The target is a type II toxin-antitoxin system RelE/ParE family toxin from Coriobacteriales.

Target sequence: MDKLYATKKLEEICTDEKKCRRMRPDIAKGIKLRHNALETAYDLDDLTSLDLGGRWHQLHGNRKNQWAGKLTKNYRIIVEPINGSIKVTEIEKTTDKASAIKVISIEDYH

Starting minibinder sequence: MSEREEFFRLMQEAQENQGNLEKTKRLVEAARETARRIAREQGIPSSEHRNFFLFLVPQFHEWMRERARR

Folding the sequences together gives this model.
């Protein structure tokens, strides 16, 4: 998937493995696994099917457009699909084109 | 080895290599190509090939569970 990041710090820890291990050793492995799945998947349906270890689930209420993936027992990575960036057309129903997604936050789920 | 088993083995190798992005991308794409070949052989139109891939993925997970029980 094509990716945007809510902050530059999120982009750094998601895209720079050495920096991530230095800054967040507690979640670095989870970040790598979830981010690699985001790179590999074409859209959210693909992601949820391919990355079972991520236990991806949709949030509720006013966060229903957001999805959470597992980093550790307590930490999650939050993402949100981006409308209008790359769309699957009626002509390309095989849908090999990548969707776009925004990395929103890393959150502590007690 | 059948093409279905080839699909399962490619997906297994992709899971085993999740930490290696370039290898995982290559292996998953190979699995998608195998699924497309199976779909074409069954007469599934190209507009449904992605849905067919998504249909095979749960079968892969069951295949992995059965192997783990041995």
């Amino acid at each position: 998937m094509d990716k945007l990041y809510a902050t530059k710090k999120l982009e750094e820890i998601c895209t720079d493995e050495k920096k991530c291990r230095r800054m967040r050793p507690d979640i670095a492995k989870g970040i790598k696994l979830r981010h690699n799945a985001l790179e590999t998947a074409y859209d959210l349906d693909d992601l949820t099917s391919l990355d079972l270890g991520g236990r991806w689930h949709q949030l509720h209420g006013n966060r229903k457009n957001q999805w959470a993936g597992k980093l550790t027992k307590n930490y999650r990575i939050i993402v949100e699909p981006i409308n209008g960036s790359i769309k699957v057309t009626e002509i390309e129903k095989t849908t090999d084109k990548a969707s776009a997604i925004k990395v929103i936050s890393i959150e502590d789920y007690h | 080895m059948s093409e279905r088993e080839e699909f399962f083995r490619l997906m297994q190798e992709a899971q085993e290599n999740q930490g290696n992005l370039e290898k995982t991308k290559r292996l998953v794409e190979a699995a998608r190509e195998t699924a497309r070949r199976i779909a074409r052989e069954q007469g599934i139109p190209s507009s449904e090939h992605r849905n067919f891939f998504l249909f095979l993925v749960p079968q892969f997970h069951e295949w992995m569970r059965e192997r783990a029980r041995r």

All structures and binding changes described here are computational predictions, not experimental observations.

## Mutant 1: positions 47 and 57

Introduced into the binder, leucine in place of Ser47 and arginine in place of Val57 give a predicted affinity that is essentially conserved. Both lie in helix 3, where position 47 makes no lasting contact with either side chain. Val57 rests against target Ser49, while arginine also hydrogen-bonds to target Thr48 and the Asp45 backbone. Gains there and at binder Gln15 may be offset by losses, including the salt bridge from binder Lys25 to target Glu39. The starting design remains the baseline.

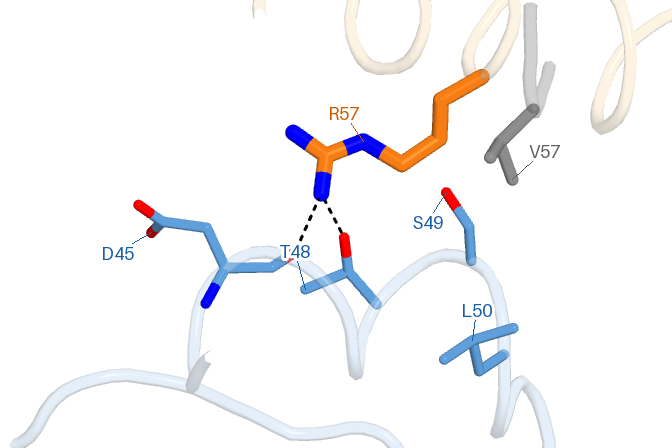
Arginine (orange) in place of Val57 (gray), with target Asp45, Thr48, Ser49 and Leu50 in blue. Only one of the repeated predictions is pictured each time, with dashes for its possible hydrogen bonds; some don't hold up in repeat predictions, and the text doesn't count them.

## Mutant 2: positions 29 and 50

Tyrosines in place of Glu29 and Arg50 yield a much looser predicted binder. In the baseline, Glu29 in helix 2 hydrogen-bonds to target Tyr42, and Arg50 in helix 3 forms a salt bridge with target Asp43. The mutant cannot be placed reliably on the target. Those polar contacts may help position the binder, but the two substitutions cannot be judged separately. Neither is kept.

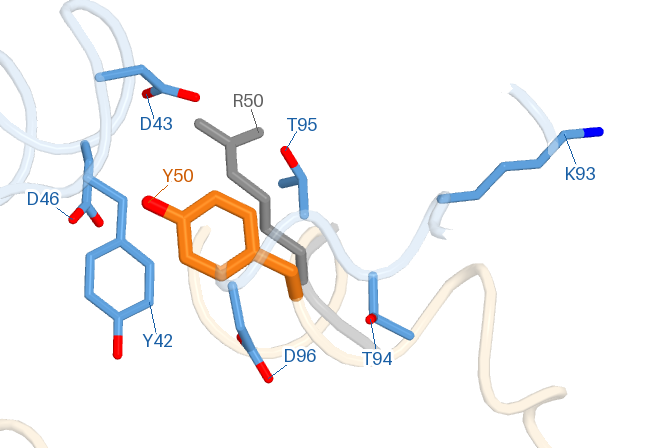
Tyrosine in place of Arg50, overlaid on the baseline pose near target Tyr42, Asp43 and Asp46.

## Mutant 3: positions 21 and 50

Valine in place of Leu21, with proline in place of Arg50: severe predicted impairment. Leu21 in helix 2 normally lies against target Asn36 and Glu39, but this mutant has no dependable binding geometry. Proline cannot pair with target Asp43 and may distort helix 3, which makes it a plausible cause. The baseline stands.

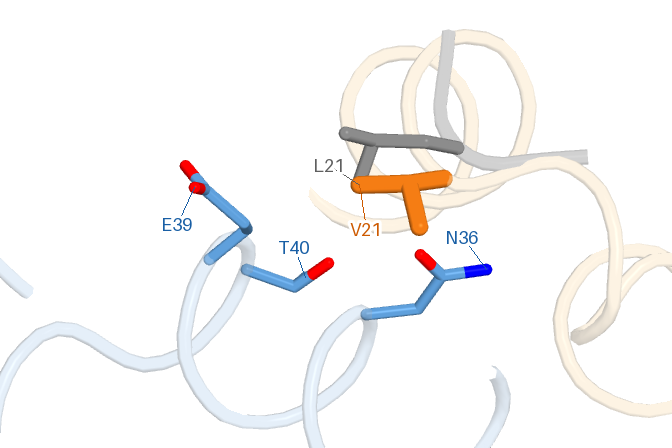
Valine in place of Leu21, overlaid on the baseline pose beside target Asn36, Glu39 and Thr40.

## Mutant 4: positions 32 and 61

With histidine in place of Arg32 and aspartate in place of His61, the computed verdict is a large impairment. Arg32 in helix 2 lies against target Tyr42 and pairs with target Asp46. His61 in helix 3 touches target Leu52 and hydrogen-bonds to the target's Ser49 backbone. No trustworthy complex emerges, perhaps because histidine lacks arginine's reach and steady charge, or because aspartate suits a leucine neighbour poorly. Both are dropped.

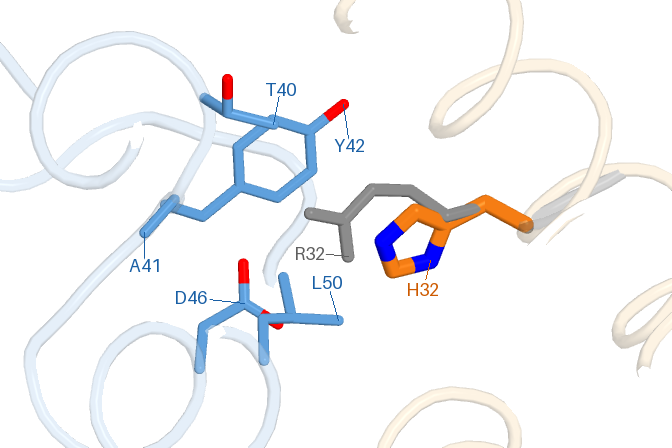
Histidine in place of Arg32, overlaid on the baseline pose near target Thr40, Tyr42 and Asp46.

## Mutant 5: positions 19 and 50

Glutamate in place of Gly19 and lysine in place of Arg50 give an improved predicted affinity. Gly19, in the loop before helix 2, makes a backbone hydrogen bond to target Lys32. Glutamate makes one to target Asn36 instead and adds a salt bridge to target Lys29. Lysine preserves the pairing with target Asp43, so the new salt bridge is a reasonable explanation, although it is not tested alone. This mutant becomes the baseline.

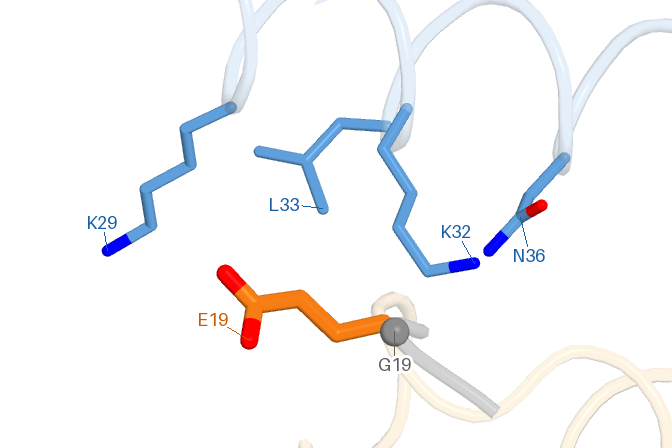
Glutamate in place of Gly19, with target Lys29, Lys32, Leu33 and Asn36.

## Mutant 6: positions 19 and 32

Aspartate in place of Glu19 and glycine in place of Arg32, applied to this baseline, are predicted to yield a far looser binder. Its position on the target is uncertain. Aspartate shortens the side chain that reaches target Lys29, while glycine removes the one serving target Tyr42 and Asp46 and may destabilize helix 2. Either could hurt, and neither carries forward.

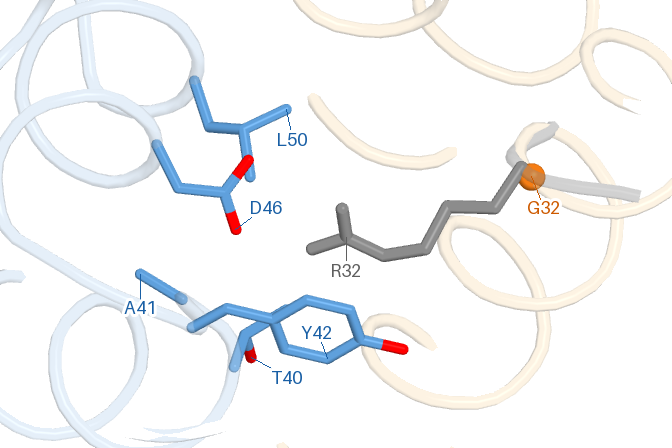
Glycine in place of Arg32, superimposed on the baseline complex near target Tyr42 and Asp46.

## Mutant 7: positions 21 and 54

Valine in place of Leu21, with threonine in place of Leu54: a large expected loss of binding. Valine still touches target Asn36 and Glu39, which suggests that proline contributes to the uncertain placement of mutant 3. Threonine, in helix 3, gives up leucine's contact with target Asp45, and neighbouring binder Phe53 leaves target Leu50. Poorer packing along this helix may explain the decline. The baseline is unchanged.

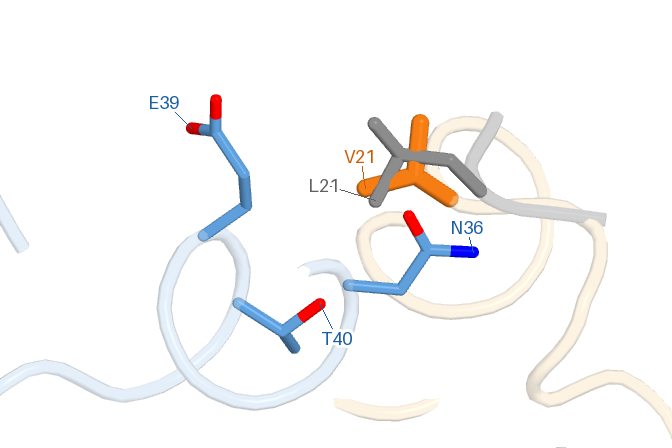
Valine in place of Leu21, with target Asn36, Glu39 and Thr40.

## Mutant 8: positions 20 and 21

If aspartate is introduced in place of Asn20 and proline in place of Leu21, modelled binding falls sharply. In the baseline, loop residue Asn20 only grazes target Asn36, while Leu21 sits against target Asn36 and Glu39. The mutant finds no reliable orientation, possibly because the substitutions remove leucine's packing or reshape the entry into helix 2. Both are discarded.

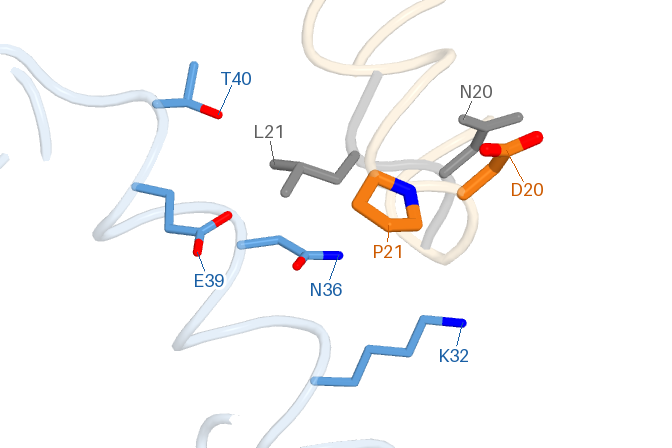
Proline in place of Leu21 and aspartate in place of Asn20, with target Lys32, Asn36, Glu39 and Thr40.

## Mutant 9: positions 15 and 54

Tryptophan in place of Gln15 and arginine in place of Leu54 give a compromised predicted affinity. Gln15 in helix 1 has no stable partner, whereas tryptophan reaches target Leu52. Arginine keeps the packing against target Asp45 and forms salt bridges with it and target Asp43. These added contacts do not explain the decline, though in general a salt bridge need not repay the cost of stripping water from its charges. The baseline stays.

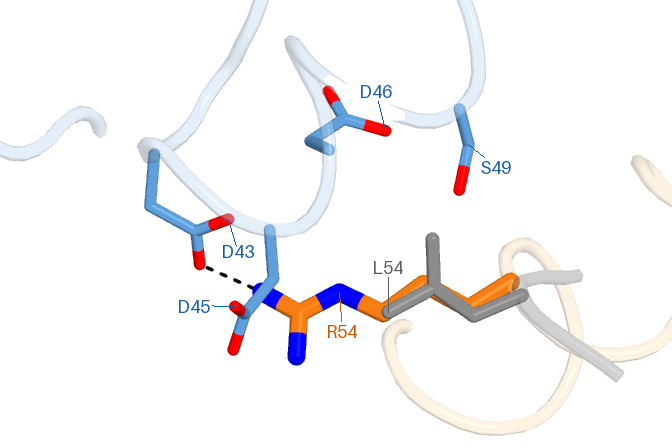
Arginine in place of Leu54, with target Asp43, Asp45, Asp46 and Ser49.

## Mutant 10: positions 19 and 50

Proline in place of Glu19 and leucine in place of Lys50 yield a much weaker binder in the prediction. Neither side chain can maintain the salt bridges to target Lys29 and Asp43, and proline also restricts the loop. Losing charge pairs in separate parts of the interface may be why no convincing complex forms. The mutant is set aside.

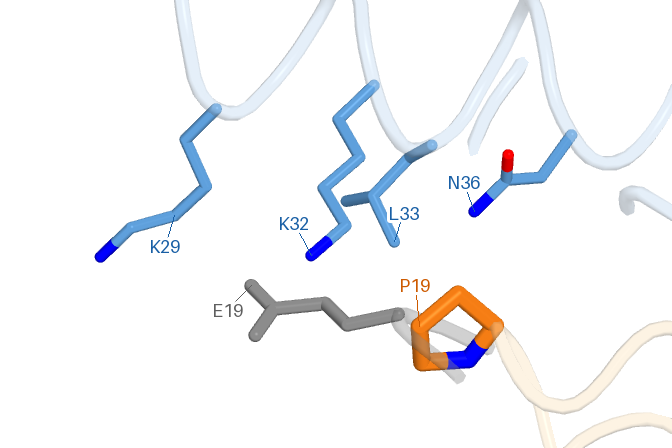
Proline in place of Glu19, overlaid on the baseline pose near target Lys29, Lys32 and Asn36.

## Mutant 11: positions 15 and 18

Methionine in place of Gln15, with arginine in place of Gln18: predicted improvement. Methionine, like glutamine, makes no persistent target contact. In the loop, arginine retains the backbone hydrogen bond to target Asn36 and adds packing against target Leu33, which its long aliphatic stem may suit. Each substitution's share is unknown, and both enter the baseline.

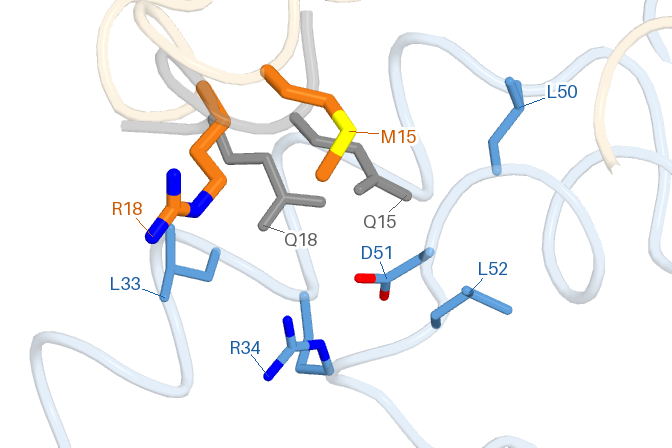
Arginine in place of Gln18 and methionine in place of Gln15, with target Leu33, Arg34, Leu50 and Leu52.

## Mutant 12: positions 24 and 34

With tyrosine in place of Thr24 and isoleucine in place of Thr34, both in helix 2, the computed verdict is improvement. Thr24 only brushes target Thr40, whereas the larger tyrosine settles against it. Binder Val28 also gains contact with target Leu50. Position 34 has no regular target partner, so any effect there is probably indirect. Fuller packing may outweigh a new approach of like charges between binder Arg18 and target Arg34. Both substitutions carry forward.

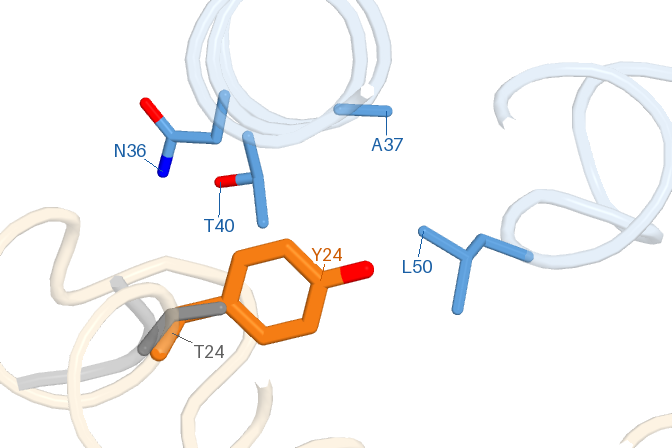
Tyrosine in place of Thr24, with target Asn36, Ala37, Thr40 and Leu50.

## Mutant 13: positions 25 and 28

Introduced into helix 2, serine in place of Lys25 and tyrosine in place of Val28 leave predicted affinity badly compromised. Serine trades packing against target Thr40 for a hydrogen bond. Tyrosine keeps valine's contacts with target Thr40 and Leu50 and hydrogen-bonds to target Asp46. However, binder Arg32 loses its hydrogen bond to the target's Thr40 backbone, and binder Phe53 loses target Leu50. The bulky ring may be displacing these neighbours. Neither substitution is retained.

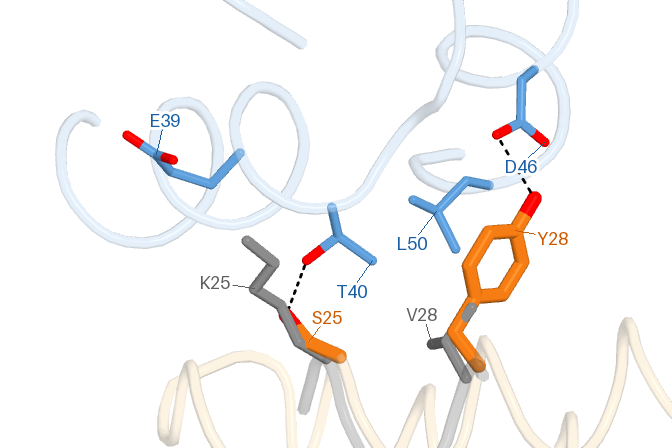
Tyrosine in place of Val28 and serine in place of Lys25, with target Glu39, Thr40, Asp46 and Leu50.

## Mutant 14: positions 18 and 32

Leucine in place of Arg18 and isoleucine in place of Arg32 are expected to yield a far looser binder. No dependable pose results. Leucine would remove the like charge near target Arg34, but isoleucine cannot reproduce Arg32's salt bridge to target Asp46 or its hydrogen bond to the target's Thr40 backbone. Mutants 4 and 6 also replace Arg32 and fare similarly, which implicates that position without isolating it. The baseline holds.

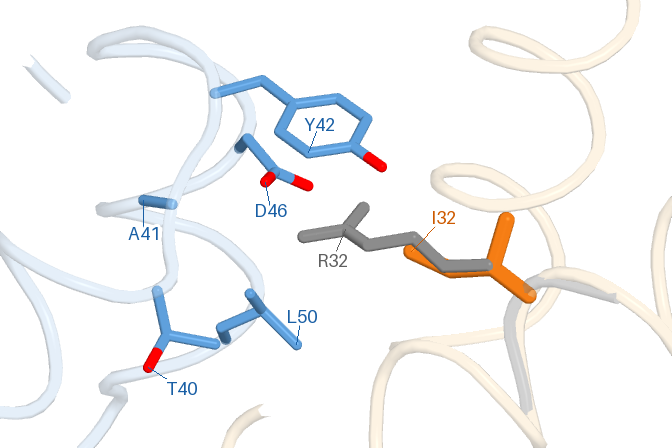
Isoleucine in place of Arg32, superimposed on the baseline complex near target Thr40, Tyr42 and Asp46.

## Mutant 15: positions 48 and 50

Glutamine in place of Glu48, with histidine in place of Lys50: a predicted gain in binding. Both are in helix 3, where position 48 has no sustained target contact before or after. Histidine exchanges the salt bridge to target Asp43 for a hydrogen bond and rests against target Tyr42 and Asp46. Binder Leu54 also gains contact with target Asp46. A polar ring therefore seems able to stand in for a full positive charge here. This mutant becomes the baseline.

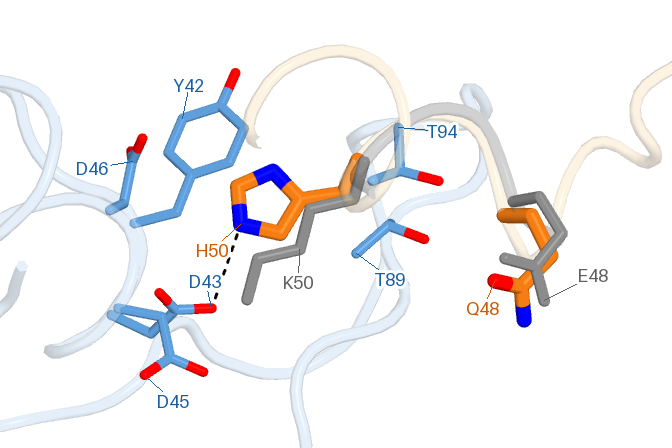
Histidine in place of Lys50 and glutamine in place of Glu48, with target Tyr42, Asp43, Asp45 and Asp46.

## Mutant 16: positions 29 and 57

If proline goes in place of Glu29 and leucine in place of Val57, the predicted verdict is severe impairment. Proline gives up the hydrogen bond and packing with target Tyr42 and may bend helix 2. Leucine keeps contact with target Ser49 and reaches target Leu50, but binder Phe53 loses that same partner, possibly through crowding. Both are dropped.

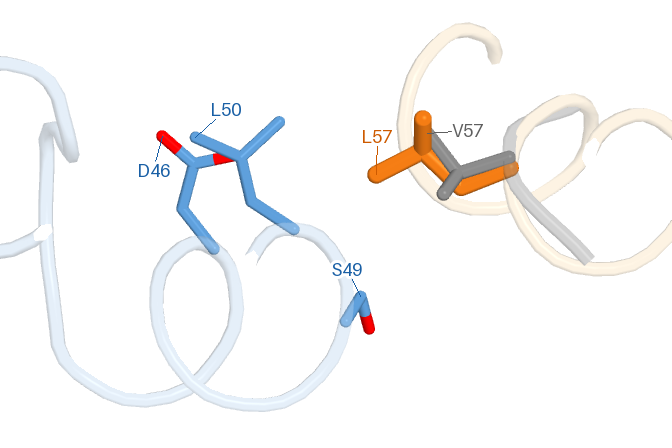
Leucine in place of Val57, with target Asp46, Ser49 and Leu50.

## Mutant 17: positions 19 and 25

Aspartate in place of Glu19 and serine in place of Lys25 give a greatly reduced predicted affinity. The mutant cannot be positioned with confidence. Lys25 only skims target Glu39 and Thr40, while Glu19 pairs with target Lys29. Aspartate may put its charge in an awkward spot, but a lost salt bridge alone is an incomplete explanation, since the starting design manages with glycine. Serine may contribute too, and the baseline stands.

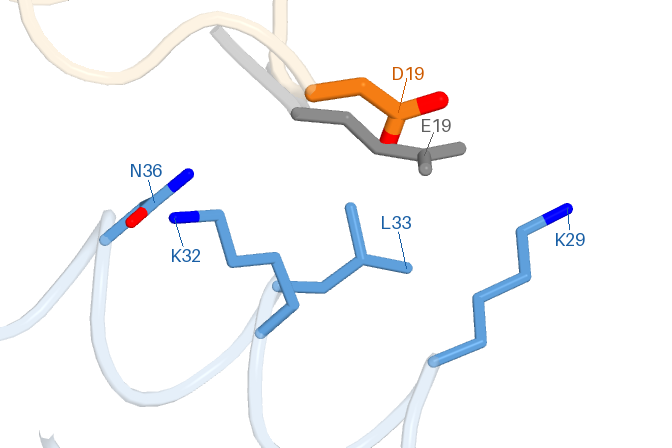
Aspartate in place of Glu19, overlaid on the baseline pose near target Lys29, Lys32 and Asn36.

## What the predictions favor

The best design is mutant 15, predicted to bind far better than the start. It carries the substituted residues Met15, Arg18, Glu19, Tyr24, Ile34, Gln48 and His50.

Final sequence: MSEREEFFRLMQEAMENRENLEKYKRLVEAAREIARRIAREQGIPSSQHHNFFLFLVPQFHEWMRERARR

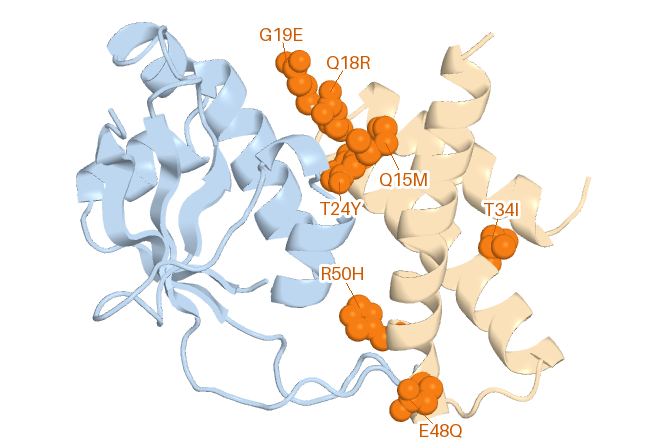
The final complex, with the target pale blue, the binder pale orange and side chains that differ from the start as orange spheres.

Against target Tyr42, Asp43 and Asp46, the predictions favor binder side chains that combine polar bonding with packing: glutamate at 29, arginine at 32 and histidine at 50. In the binder's loop, they favor arginine at 18 and glutamate at 19, both making backbone hydrogen bonds to target Asn36, with the glutamate reaching target Lys29.

Packing carries most of the remainder. Binder Leu21, an aromatic Tyr24 and a compact Val28 together cover target Asn36, Glu39, Thr40 and Leu50. Hydrophobic binder residues Phe53, Leu54 and Val57, along with His61, cover the target helix from Asp45 to Leu52. The contact between binder Phe53 and target Leu50 appears especially worth preserving, as it disappears in mutants 7, 13 and 16, all with much weaker predicted binding.

Because substitutions come in pairs, rules for single positions remain inferences. Within that limit, the predictions argue against replacing binder Arg32, shortening its residues 19, 21, 25 or 54, crowding its position 28, or putting proline at the interface. Extra hydrogen bonds and salt bridges do not guarantee a predicted gain, particularly when existing packing is lost.